Biochemist: An isoleucine sits on a target loop, a hydrophobic spot in a site rich in charged side chains. The target is a reactive intermediate/imine deaminase from Bacteroidota, possibly one domain of it, and the binder is a 72-residue minibinder.

Target sequence: MKLFQILSLVAILFLSSCTNTDQQKIKKEEKDLIFHSSKLKRKKNAPFSDAVEVGNTLYLAGQVGINPITGKLPKGGITAETRQTIENIKEVLELHGSDLDHVVKCTVILSTTDDFAEFNKIFREYFPNNKPARTTFAAGLLVGAKIEIDVIAVKADGFKEARVN

Starting binder: MTEKKRKLKERLKALIEALKALPFRDPADKIRAKFLVRTFKMMVKDADDEELEDVIAVLKKHVEGFQEKLAQ

A model of the two together, with the target as the first chain:
């Protein structure tokens, strides 16, 4: 039995196996669409979800710095409200398989441009590594809030460690 | 009142430690508890007496609620 005949047979088997694997990869996977309602009593009749899950992507409702347990904005101005806002976001992310390191986009609304520098200082504390894409502007906010943030995140499962170029 | 504020801070710290020590079984309860610990630790540092009294009352109810759930 000659060596080149054995190599030819092995090459044919590899080509068949690769073709079958490629056909299986062509099949389209279904994506989840899940509207995650708030469990908070004050949001029982809210006309929005806490988060909407589309495949591996989470779209969060905007958050203000209200402590969901006390129902109050913290004293301490933009510093305290920024921290509470990001902590509220962090909890929702963690409940749905994500975290702050997997936030890819933020929209930040300040009640005044005067708060931008102090907001940025706190934001750096929470996003020291994987810095999300960000839009920031000033506008009137509801409930007397100094800041509102919404985020888009990806779930942690199924991704390699993030890279910063 | 420095002494009153000190006692209120010690009560709040004790409740935070009680919450940290609970043997949570439900992953969602564990995530909530970690959130509460971080949130109320921020208040220990900078809260006034009225804020401290309000949050102590609310946090105590939450700790008791978790304890009741774990006892079932």
């Amino acid at each position: 039995m000659k060596l080149f005949q054995i190599l030819s047979l092995v090459a044919i088997l590899f080509l068949s196996s690769c073709t079958n694997t490629d056909q299986q990869k062509i099949k389209k996977e279904e994506k989840d669409l899940i509207f995650h309602s708030s469990k908070l009593k004050r949001k029982k009749n809210a006309p929005f979800s806490d988060a909407v899950e589309v495949g591996n992507t989470l779209y969060l409702a905007g958050q203000v710095g209200i402590n969901p347990i006390t129902g109050k904005l913290p004293k301490g101005g933009i510093t305290a409200e920024t921290r509470q806002t990001i902590e509220n976001i962090k909890e929702v992310l963690e409940l749905h398989g994500s975290d702050l390191d997997h936030v890819v986009k933020c929209t930040v609304i300040l009640s005044t441009t005067d708060d931008f520098a102090e907001f940025n200082k706190i934001f750096r504390e929470y996003f020291p590594n994987n810095k999300p894409a960000r839009t920031t502007f000033a506008a009137g906010l509801l409930v007397g809030a100094k800041i509102e943030i919404d985020v888009i995140a990806v779930k942690a499962d199924g991704f390699k460690e993030a890279r910063v170029n | 009142m420095t002494e009153k504020k000190r006692k209120l801070k010690e009560r709040l710290k004790a409740l935070i430690e009680a919450l940290k020590a609970l043997p949570f079984r439900d992953p969602a309860d564990k995530i909530r508890a970690k959130f509460l610990v971080r949130t109320f630790k921020m208040m220990v540092k900078d809260a006034d007496d009225e804020e401290l009294e309000d949050v102590i009352a609310v946090l105590k109810k939450h700790v008791e609620g978790f304890q009741e759930k774990l006892a079932q």

Structural biologist: The structures, and every verdict on whether a mutation helps or hurts binding, are computed rather than measured. Each candidate is compared with its parent, the best design so far.

Biochemist: Binder Arg32, on helix 2, forms a salt bridge with target Glu91. What does Arg32 to Met do?

Structural biologist: It is predicted to destabilize the complex, so the starting design remains the parent. No reliable binding arrangement emerges. Losing the charge pair may matter in this parent, but that is an inference.

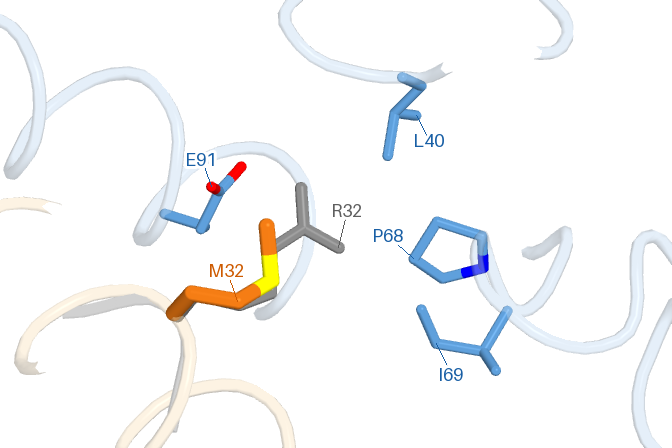
Binder Arg32 to Met, with the old side chain gray, the new one orange, and target Leu40, Pro68, Ile69 and Glu91 blue. Here and below, any dashes link polar atoms that lie close in one sampled model; the discussion ignores those that don't recur across predictions.

Biochemist: What about Pro23 to Lys, in a binder loop with no consistent target contact?

Structural biologist: Predicted binding is essentially unchanged, and the parent stays. Lysine finds no lasting partner either, probably because it lies too far from the target.

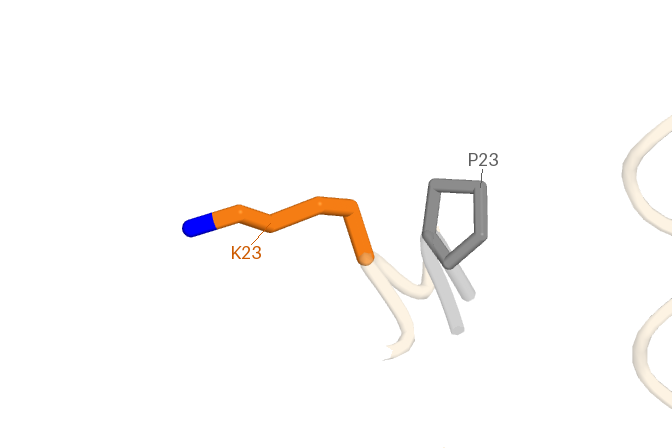
Binder Pro23 to Lys, with no target residue near enough to show.

Biochemist: On binder helix 3, Val58 rests against target Ile69, the loop isoleucine. How does Val58 to Gly fare?

Structural biologist: It is predicted to boost binding greatly, and this candidate becomes the parent. Glycine only grazes Ile69, but binder Thr39 now meets target Pro68 and Ile69, while binder Leu36 shifts from Ile69 to Pro68. Removing bulk may let the target loop settle against helix 2, despite some lost packing on target Glu87 and Glu91.

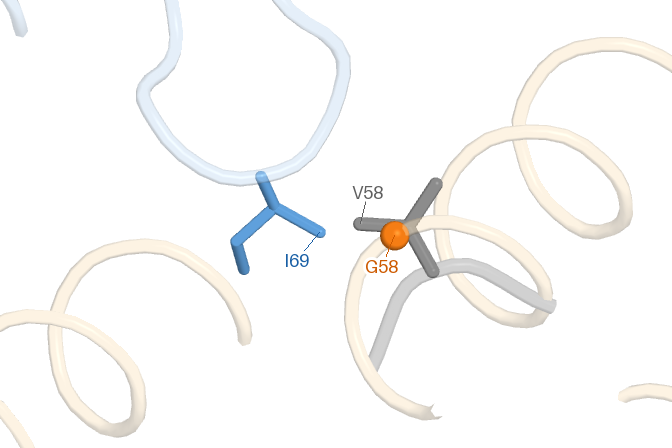
Binder Val58 to Gly beside target Ile69.

Biochemist: Take Ile31 to Phe, Phe35 to Leu and Met42 to Tyr together, on helix 2. In the parent, Ile31 touches target Glu94 and Leu95; Phe35 covers target Pro68, Glu87, Asn88 and Glu91; and Met42 lies along target Arg83, Gln84 and Glu87.

Structural biologist: Predicted binding is sharply reduced, and the set is dropped. The binder cannot be placed reliably. The new aromatic rings might crowd the target helix, but no single mutation can be blamed.

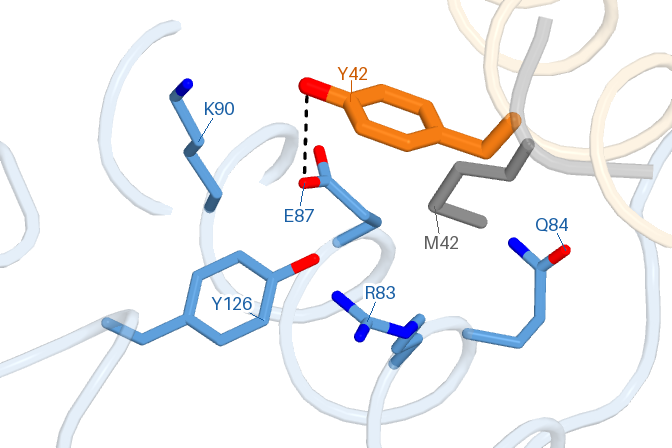
Binder Met42 to Tyr among target Arg83, Gln84, Glu87, Lys90 and Tyr126.

Biochemist: Binder Arg38, on helix 2, pairs with target Glu87 and Glu94 but also lies against the like-charged Lys90. What follows from Arg38 to Tyr?

Structural biologist: The mutation is predicted to destabilize the complex severely, so arginine stays. Tyrosine leans on Glu87 without replacing the salt bridges, and binder Met42 loses target Arg83 and Gln84. A rigid ring seems poorly suited to this charged patch.

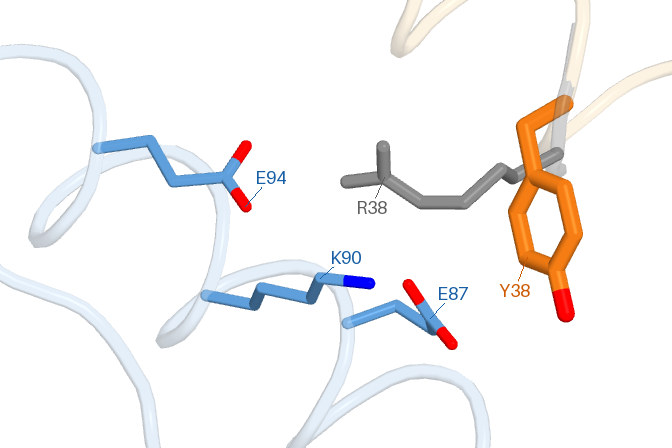
Binder Arg38 to Tyr near target Glu87, Lys90 and Glu94.

Biochemist: On helix 3, consider Glu51 to Ser, Asp54 to Gly and Val55 to Ile. Glu51 contacts target Lys75, Asp54 touches target Thr70 and pairs with Lys72, and Val55 meets target Ile69.

Structural biologist: Together they are predicted to diminish binding greatly, and none is kept. There is no dependable model of the new contacts. Removing two acids beside the target's lysines is a plausible cause, though added bulk at position 55 could contribute.

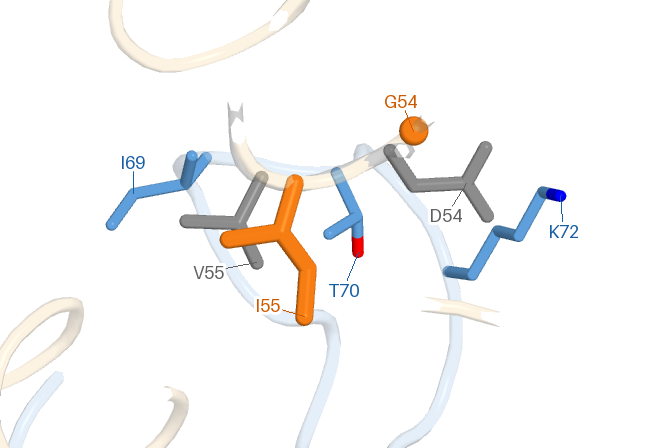
Binder Asp54 to Gly and Val55 to Ile, overlaid on the parent's pose beside target Ile69, Thr70 and Lys72.

Biochemist: Binder Ala28, on helix 2, just brushes target Leu95. And Ala28 to Leu?

Structural biologist: Predicted binding holds about level, so alanine remains. Leucine does nestle against Leu95, but more contact at this edge apparently adds little.

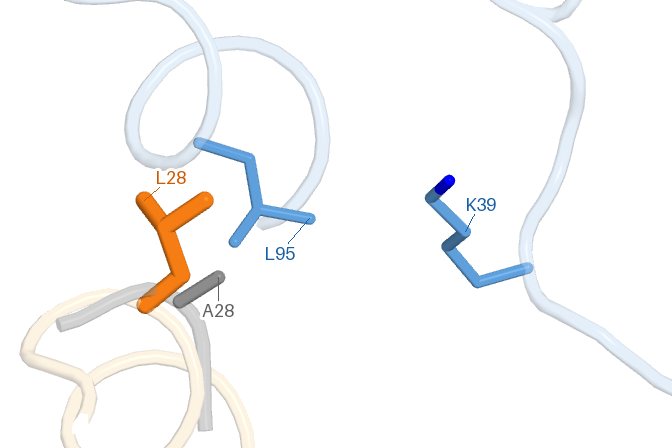
Binder Ala28 to Leu near target Lys39 and Leu95.

Biochemist: What happens with Val55 to Gly, on helix 3, where the valine sits against target Ile69?

Structural biologist: This is predicted to stabilize the complex and gives the next parent. Gly55 only skims target Thr70. Binder Leu36 and Phe40 gain contact with Ile69, and binder Arg38 with target Glu87, while Leu36 loses target Pro68 and binder Thr39 loses both Pro68 and Ile69. Glycine usually costs helix stability, so the room it leaves for the loop may outweigh that cost.

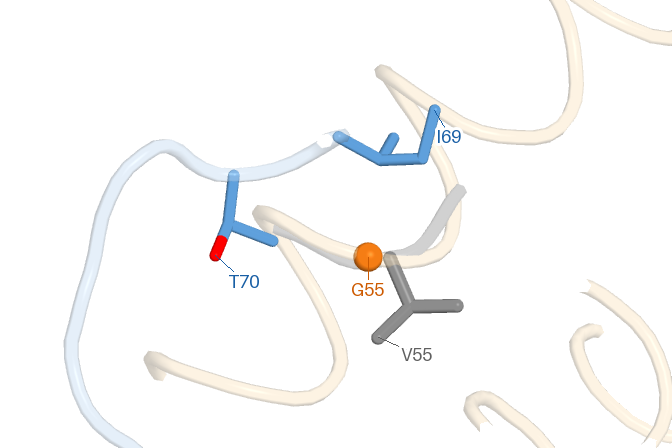
Binder Val55 to Gly beside target Ile69 and Thr70.

Biochemist: Back on helix 2 come Phe35 to Leu, Arg38 to Asn and Phe40 to Asp. Phe35 still covers target Pro68, Glu87, Asn88 and Glu91, Arg38 pairs with target Glu87 beside Lys90, and Phe40 touches target Ile69.

Structural biologist: Predicted binding is improved, and all three pass into the new parent. Leu35 keeps those contacts except Asn88, Asn38 hydrogen-bonds to Glu87, and Asp40 hardly reaches Ile69. Binder Lys34 gains a salt bridge to target Glu94, and binder Ile31 reaches Glu91. Smaller side chains may seat the helix better, but the credit belongs to the group.

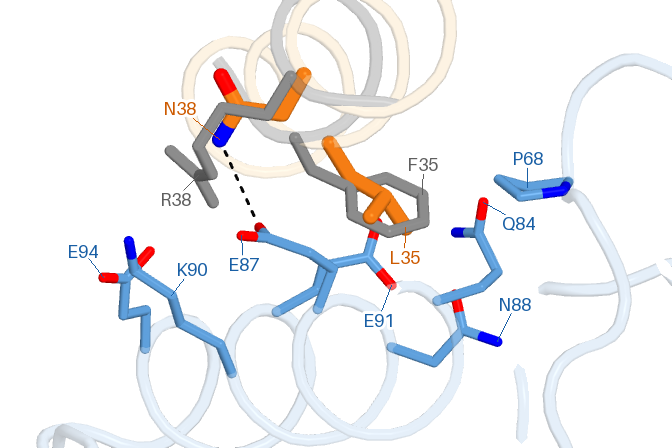
Binder Phe35 to Leu and Arg38 to Asn, with target residues including Pro68, Glu87, Lys90 and Glu91.

Biochemist: Suppose Lys34 to Met and Leu35 to Pro on helix 2 accompany Asp48 to Ser in a binder loop. Lys34 pairs with target Glu94, Leu35 contacts target Pro68, Glu87 and Glu91, and Asp48 pairs with target Lys75.

Structural biologist: That combination is predicted to destabilize the complex badly and is discarded. No trustworthy arrangement appears. Proline within a helix is a natural suspect because it interrupts backbone hydrogen bonding, but two charged partners disappear as well.

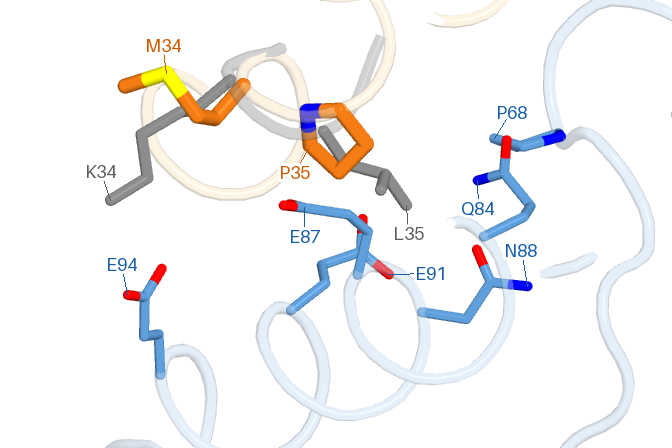
Binder Leu35 to Pro and Lys34 to Met, overlaid on the parent's pose near target Pro68, Glu87, Glu91 and Glu94.

Biochemist: And Lys34 to Glu alone, reversing the charge that pairs with target Glu94?

Structural biologist: There is little change in predicted binding, and lysine is retained. Glu34 sits near the like-charged Glu94, while binder Arg32 trades target Leu95 for a salt bridge with Glu91. That may compensate, or the original pair may be worth little.

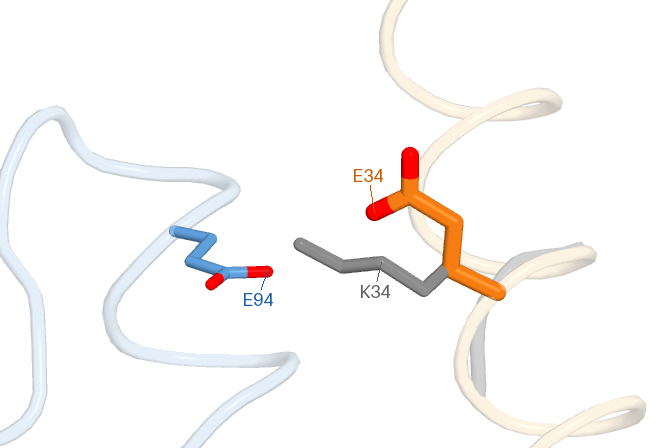
Binder Lys34 to Glu opposite target Glu94.

Biochemist: In this parent, binder Arg32 lies against target Leu95. How does Arg32 to Tyr compare?

Structural biologist: It leaves predicted binding about where it is, and the parent stands. The ring contacts target Leu40 and Glu91, perhaps exchanging one modest contact surface for another.

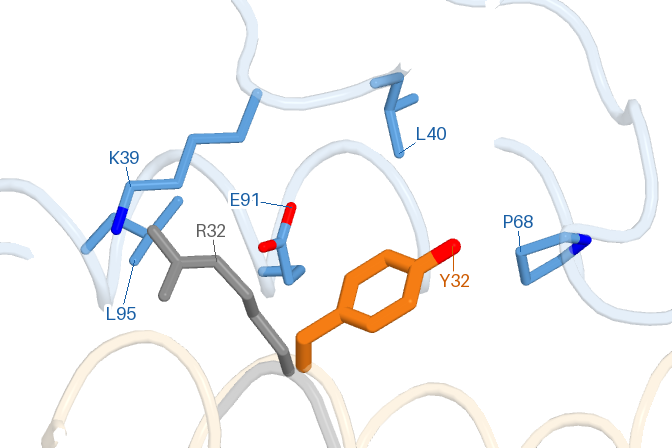
Binder Arg32 to Tyr among target Lys39, Leu40, Pro68, Glu91 and Leu95.

Biochemist: What about Arg32 to His, starting from the same contact with target Leu95?

Structural biologist: Predicted binding is again about unchanged, so it is not adopted. Histidine touches target Glu91 and hydrogen-bonds to it, which seems an even trade.

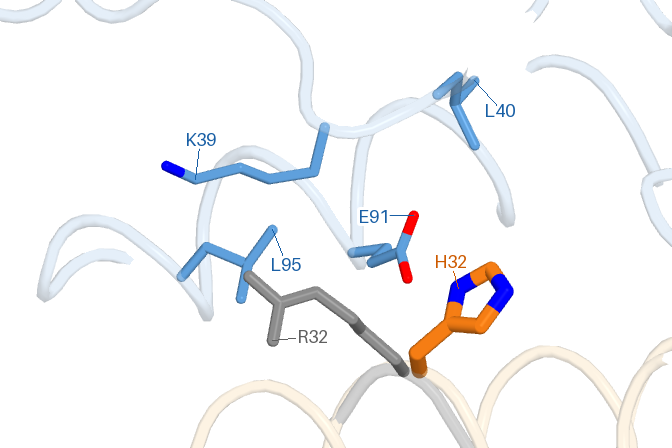
Binder Arg32 to His near target Lys39, Leu40, Glu91 and Leu95.

Biochemist: Now combine Arg32 to Gln, Leu36 to Met and Glu51 to Lys. On helix 2, Arg32 and Leu36 meet target Leu95 and Pro68 respectively. On helix 3, Glu51 rests on target Lys75 and hydrogen-bonds to its backbone.

Structural biologist: These are predicted to diminish binding steeply and are left behind. The binder's placement is uncertain. Putting lysine beside Lys75 could cause repulsion, although this candidate does not separate that from the other mutations.

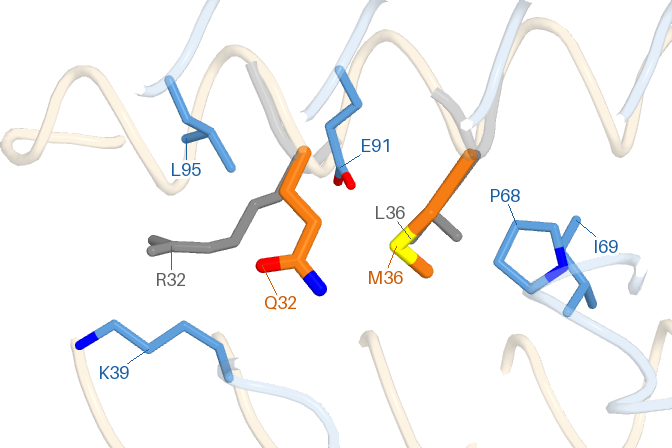
Binder Arg32 to Gln and Leu36 to Met, overlaid on the parent's pose near target Pro68, Ile69, Glu91 and Leu95.

Biochemist: Arg32 to Lys keeps the charge of the side chain touching target Leu95. What is the result?

Structural biologist: The complex is predicted to be about as stable, and arginine stays. Lysine forms a salt bridge with target Glu91. Since tyrosine and histidine also serve, this parent seems not to need a positive charge here, whatever methionine costs the starting design.

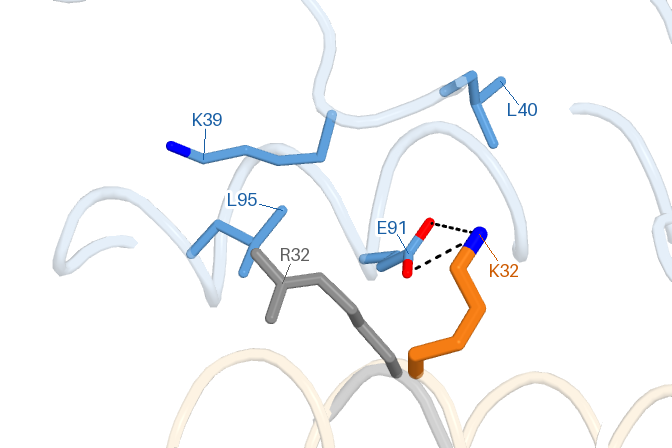
Binder Arg32 to Lys beside target Lys39, Leu40, Glu91 and Leu95.

Biochemist: Consider Ile31 to His, Arg32 to Val and Asp48 to Leu. Ile31 spans target Glu91, Glu94 and Leu95, Arg32 shares Leu95, and Asp48 reaches from its loop to pair with target Lys75.

Structural biologist: Predicted binding is greatly reduced, so the parent is kept. His31 retains the same neighbors and Val32 meets target Leu40, but Leu48 scarcely reaches Lys75. Binder Glu50 loses its salt bridges to target Lys72 and Lys75, and binder Asn38 its hydrogen bond to target Glu87. New packing by binder Ala28 and Leu36 apparently cannot offset those polar losses.

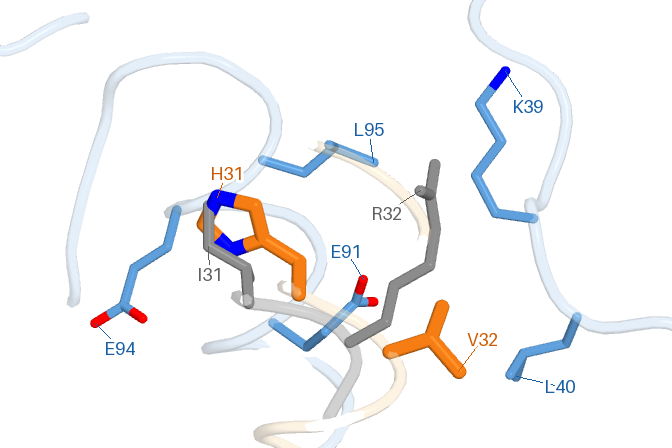
Binder Ile31 to His and Arg32 to Val among target Lys39, Leu40, Glu91, Glu94 and Leu95.

Biochemist: Binder Asn38 hydrogen-bonds to target Glu87. What does Asn38 to Arg, restoring the starting residue, do?

Structural biologist: It has no clear effect on predicted binding, and asparagine remains. Arginine pairs with Glu87 but lies against target Lys90, while binder Arg32 and Lys34 lose target Leu95 and Glu94 respectively. Either polar partner seems to suit Glu87, which suggests asparagine alone does not explain the earlier group's gain.

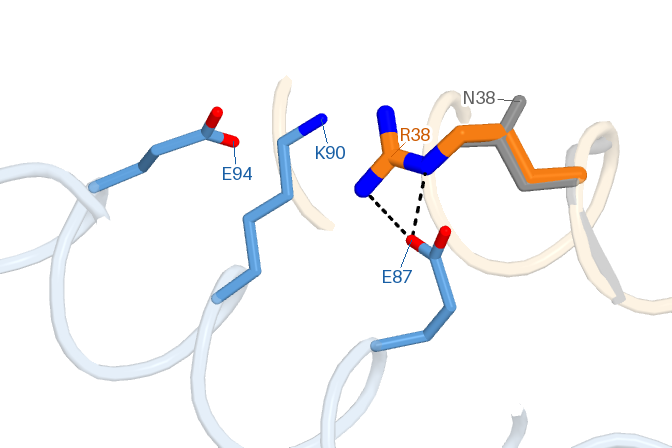
Binder Asn38 to Arg near target Glu87, Lys90 and Glu94.

Biochemist: How about Lys34 to Asn, putting a neutral residue where the binder pairs with target Glu94?

Structural biologist: Predicted binding is practically unchanged, and the parent carries on. Asparagine makes no persistent target contact. Together with the glutamate result, this suggests the salt bridge is dispensable.

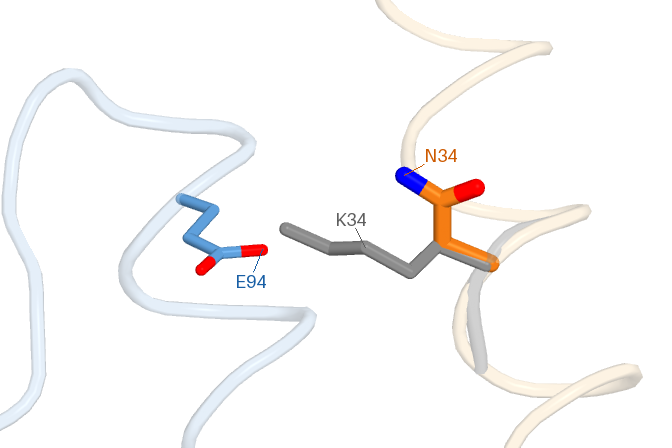
Binder Lys34 to Asn opposite target Glu94.

Biochemist: And Ile31 to Arg, where helix 2 lies across target Glu91, Glu94 and Leu95?

Structural biologist: It is predicted to diminish binding, so isoleucine stays. Arginine keeps Glu94 and Leu95 and hydrogen-bonds to the Glu94 backbone, but gives up Glu91. Among other shifts, binder Arg32 moves from Leu95 to Glu91, and binder Glu50 loses target Lys72. A compact hydrophobic side chain probably seats the helix better.

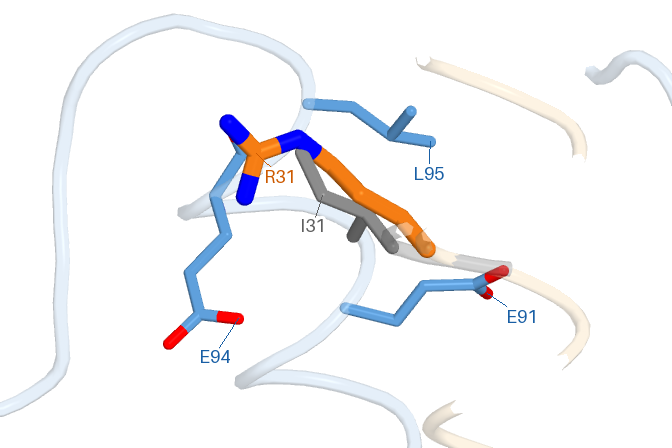
Binder Ile31 to Arg against target Glu91, Glu94 and Leu95.

Biochemist: Which design is best overall?

Structural biologist: The one carrying Phe35 to Leu, Arg38 to Asn, Phe40 to Asp, Val55 to Gly and Val58 to Gly. Its predicted binding is greatly improved over the start, and its interface is modelled with confidence.

Its sequence is: MTEKKRKLKERLKALIEALKALPFRDPADKIRAKLLVNTDKMMVKDADDEELEDGIAGLKKHVEGFQEKLAQ

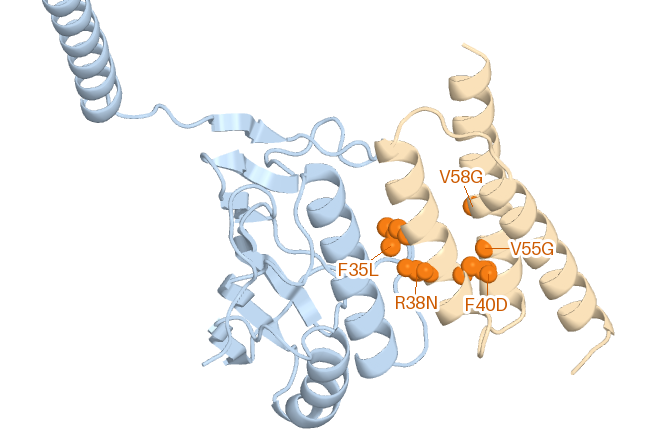
The whole final complex, with the target pale blue, the binder pale orange, and side chains that differ from the start as orange spheres.

Biochemist: So what does this target want from a binder?

Structural biologist: The predictions favor room around target Ile69, with glycine rather than valine at binder positions 55 and 58. Binder Leu36, Thr39 and Leu59 supply the packing around target Pro68 and Ile69. Thr39 also hydrogen-bonds to target Gln84, and binder His62 to the Pro68 backbone, though none of these four binder residues is tested alone.

Against the target helix, they favor nonaromatic hydrophobic side chains, namely binder Ile31, Leu35 and Met42, with asparagine or arginine at position 38 to engage target Glu87. Opposite target Lys72 and Lys75, they favor keeping the binder's acidic Asp48, Glu50, Glu51 and Asp54, although that evidence comes from contacts and combined mutations. Binder positions 32 and 34 tolerate several side chains in the best design.

The predictions argue against arginine at position 31 and tyrosine at 38 and, less directly, against proline within helix 2, aromatic bulk at 31 and 42, and removing or reversing the negative charges that face the target's lysines.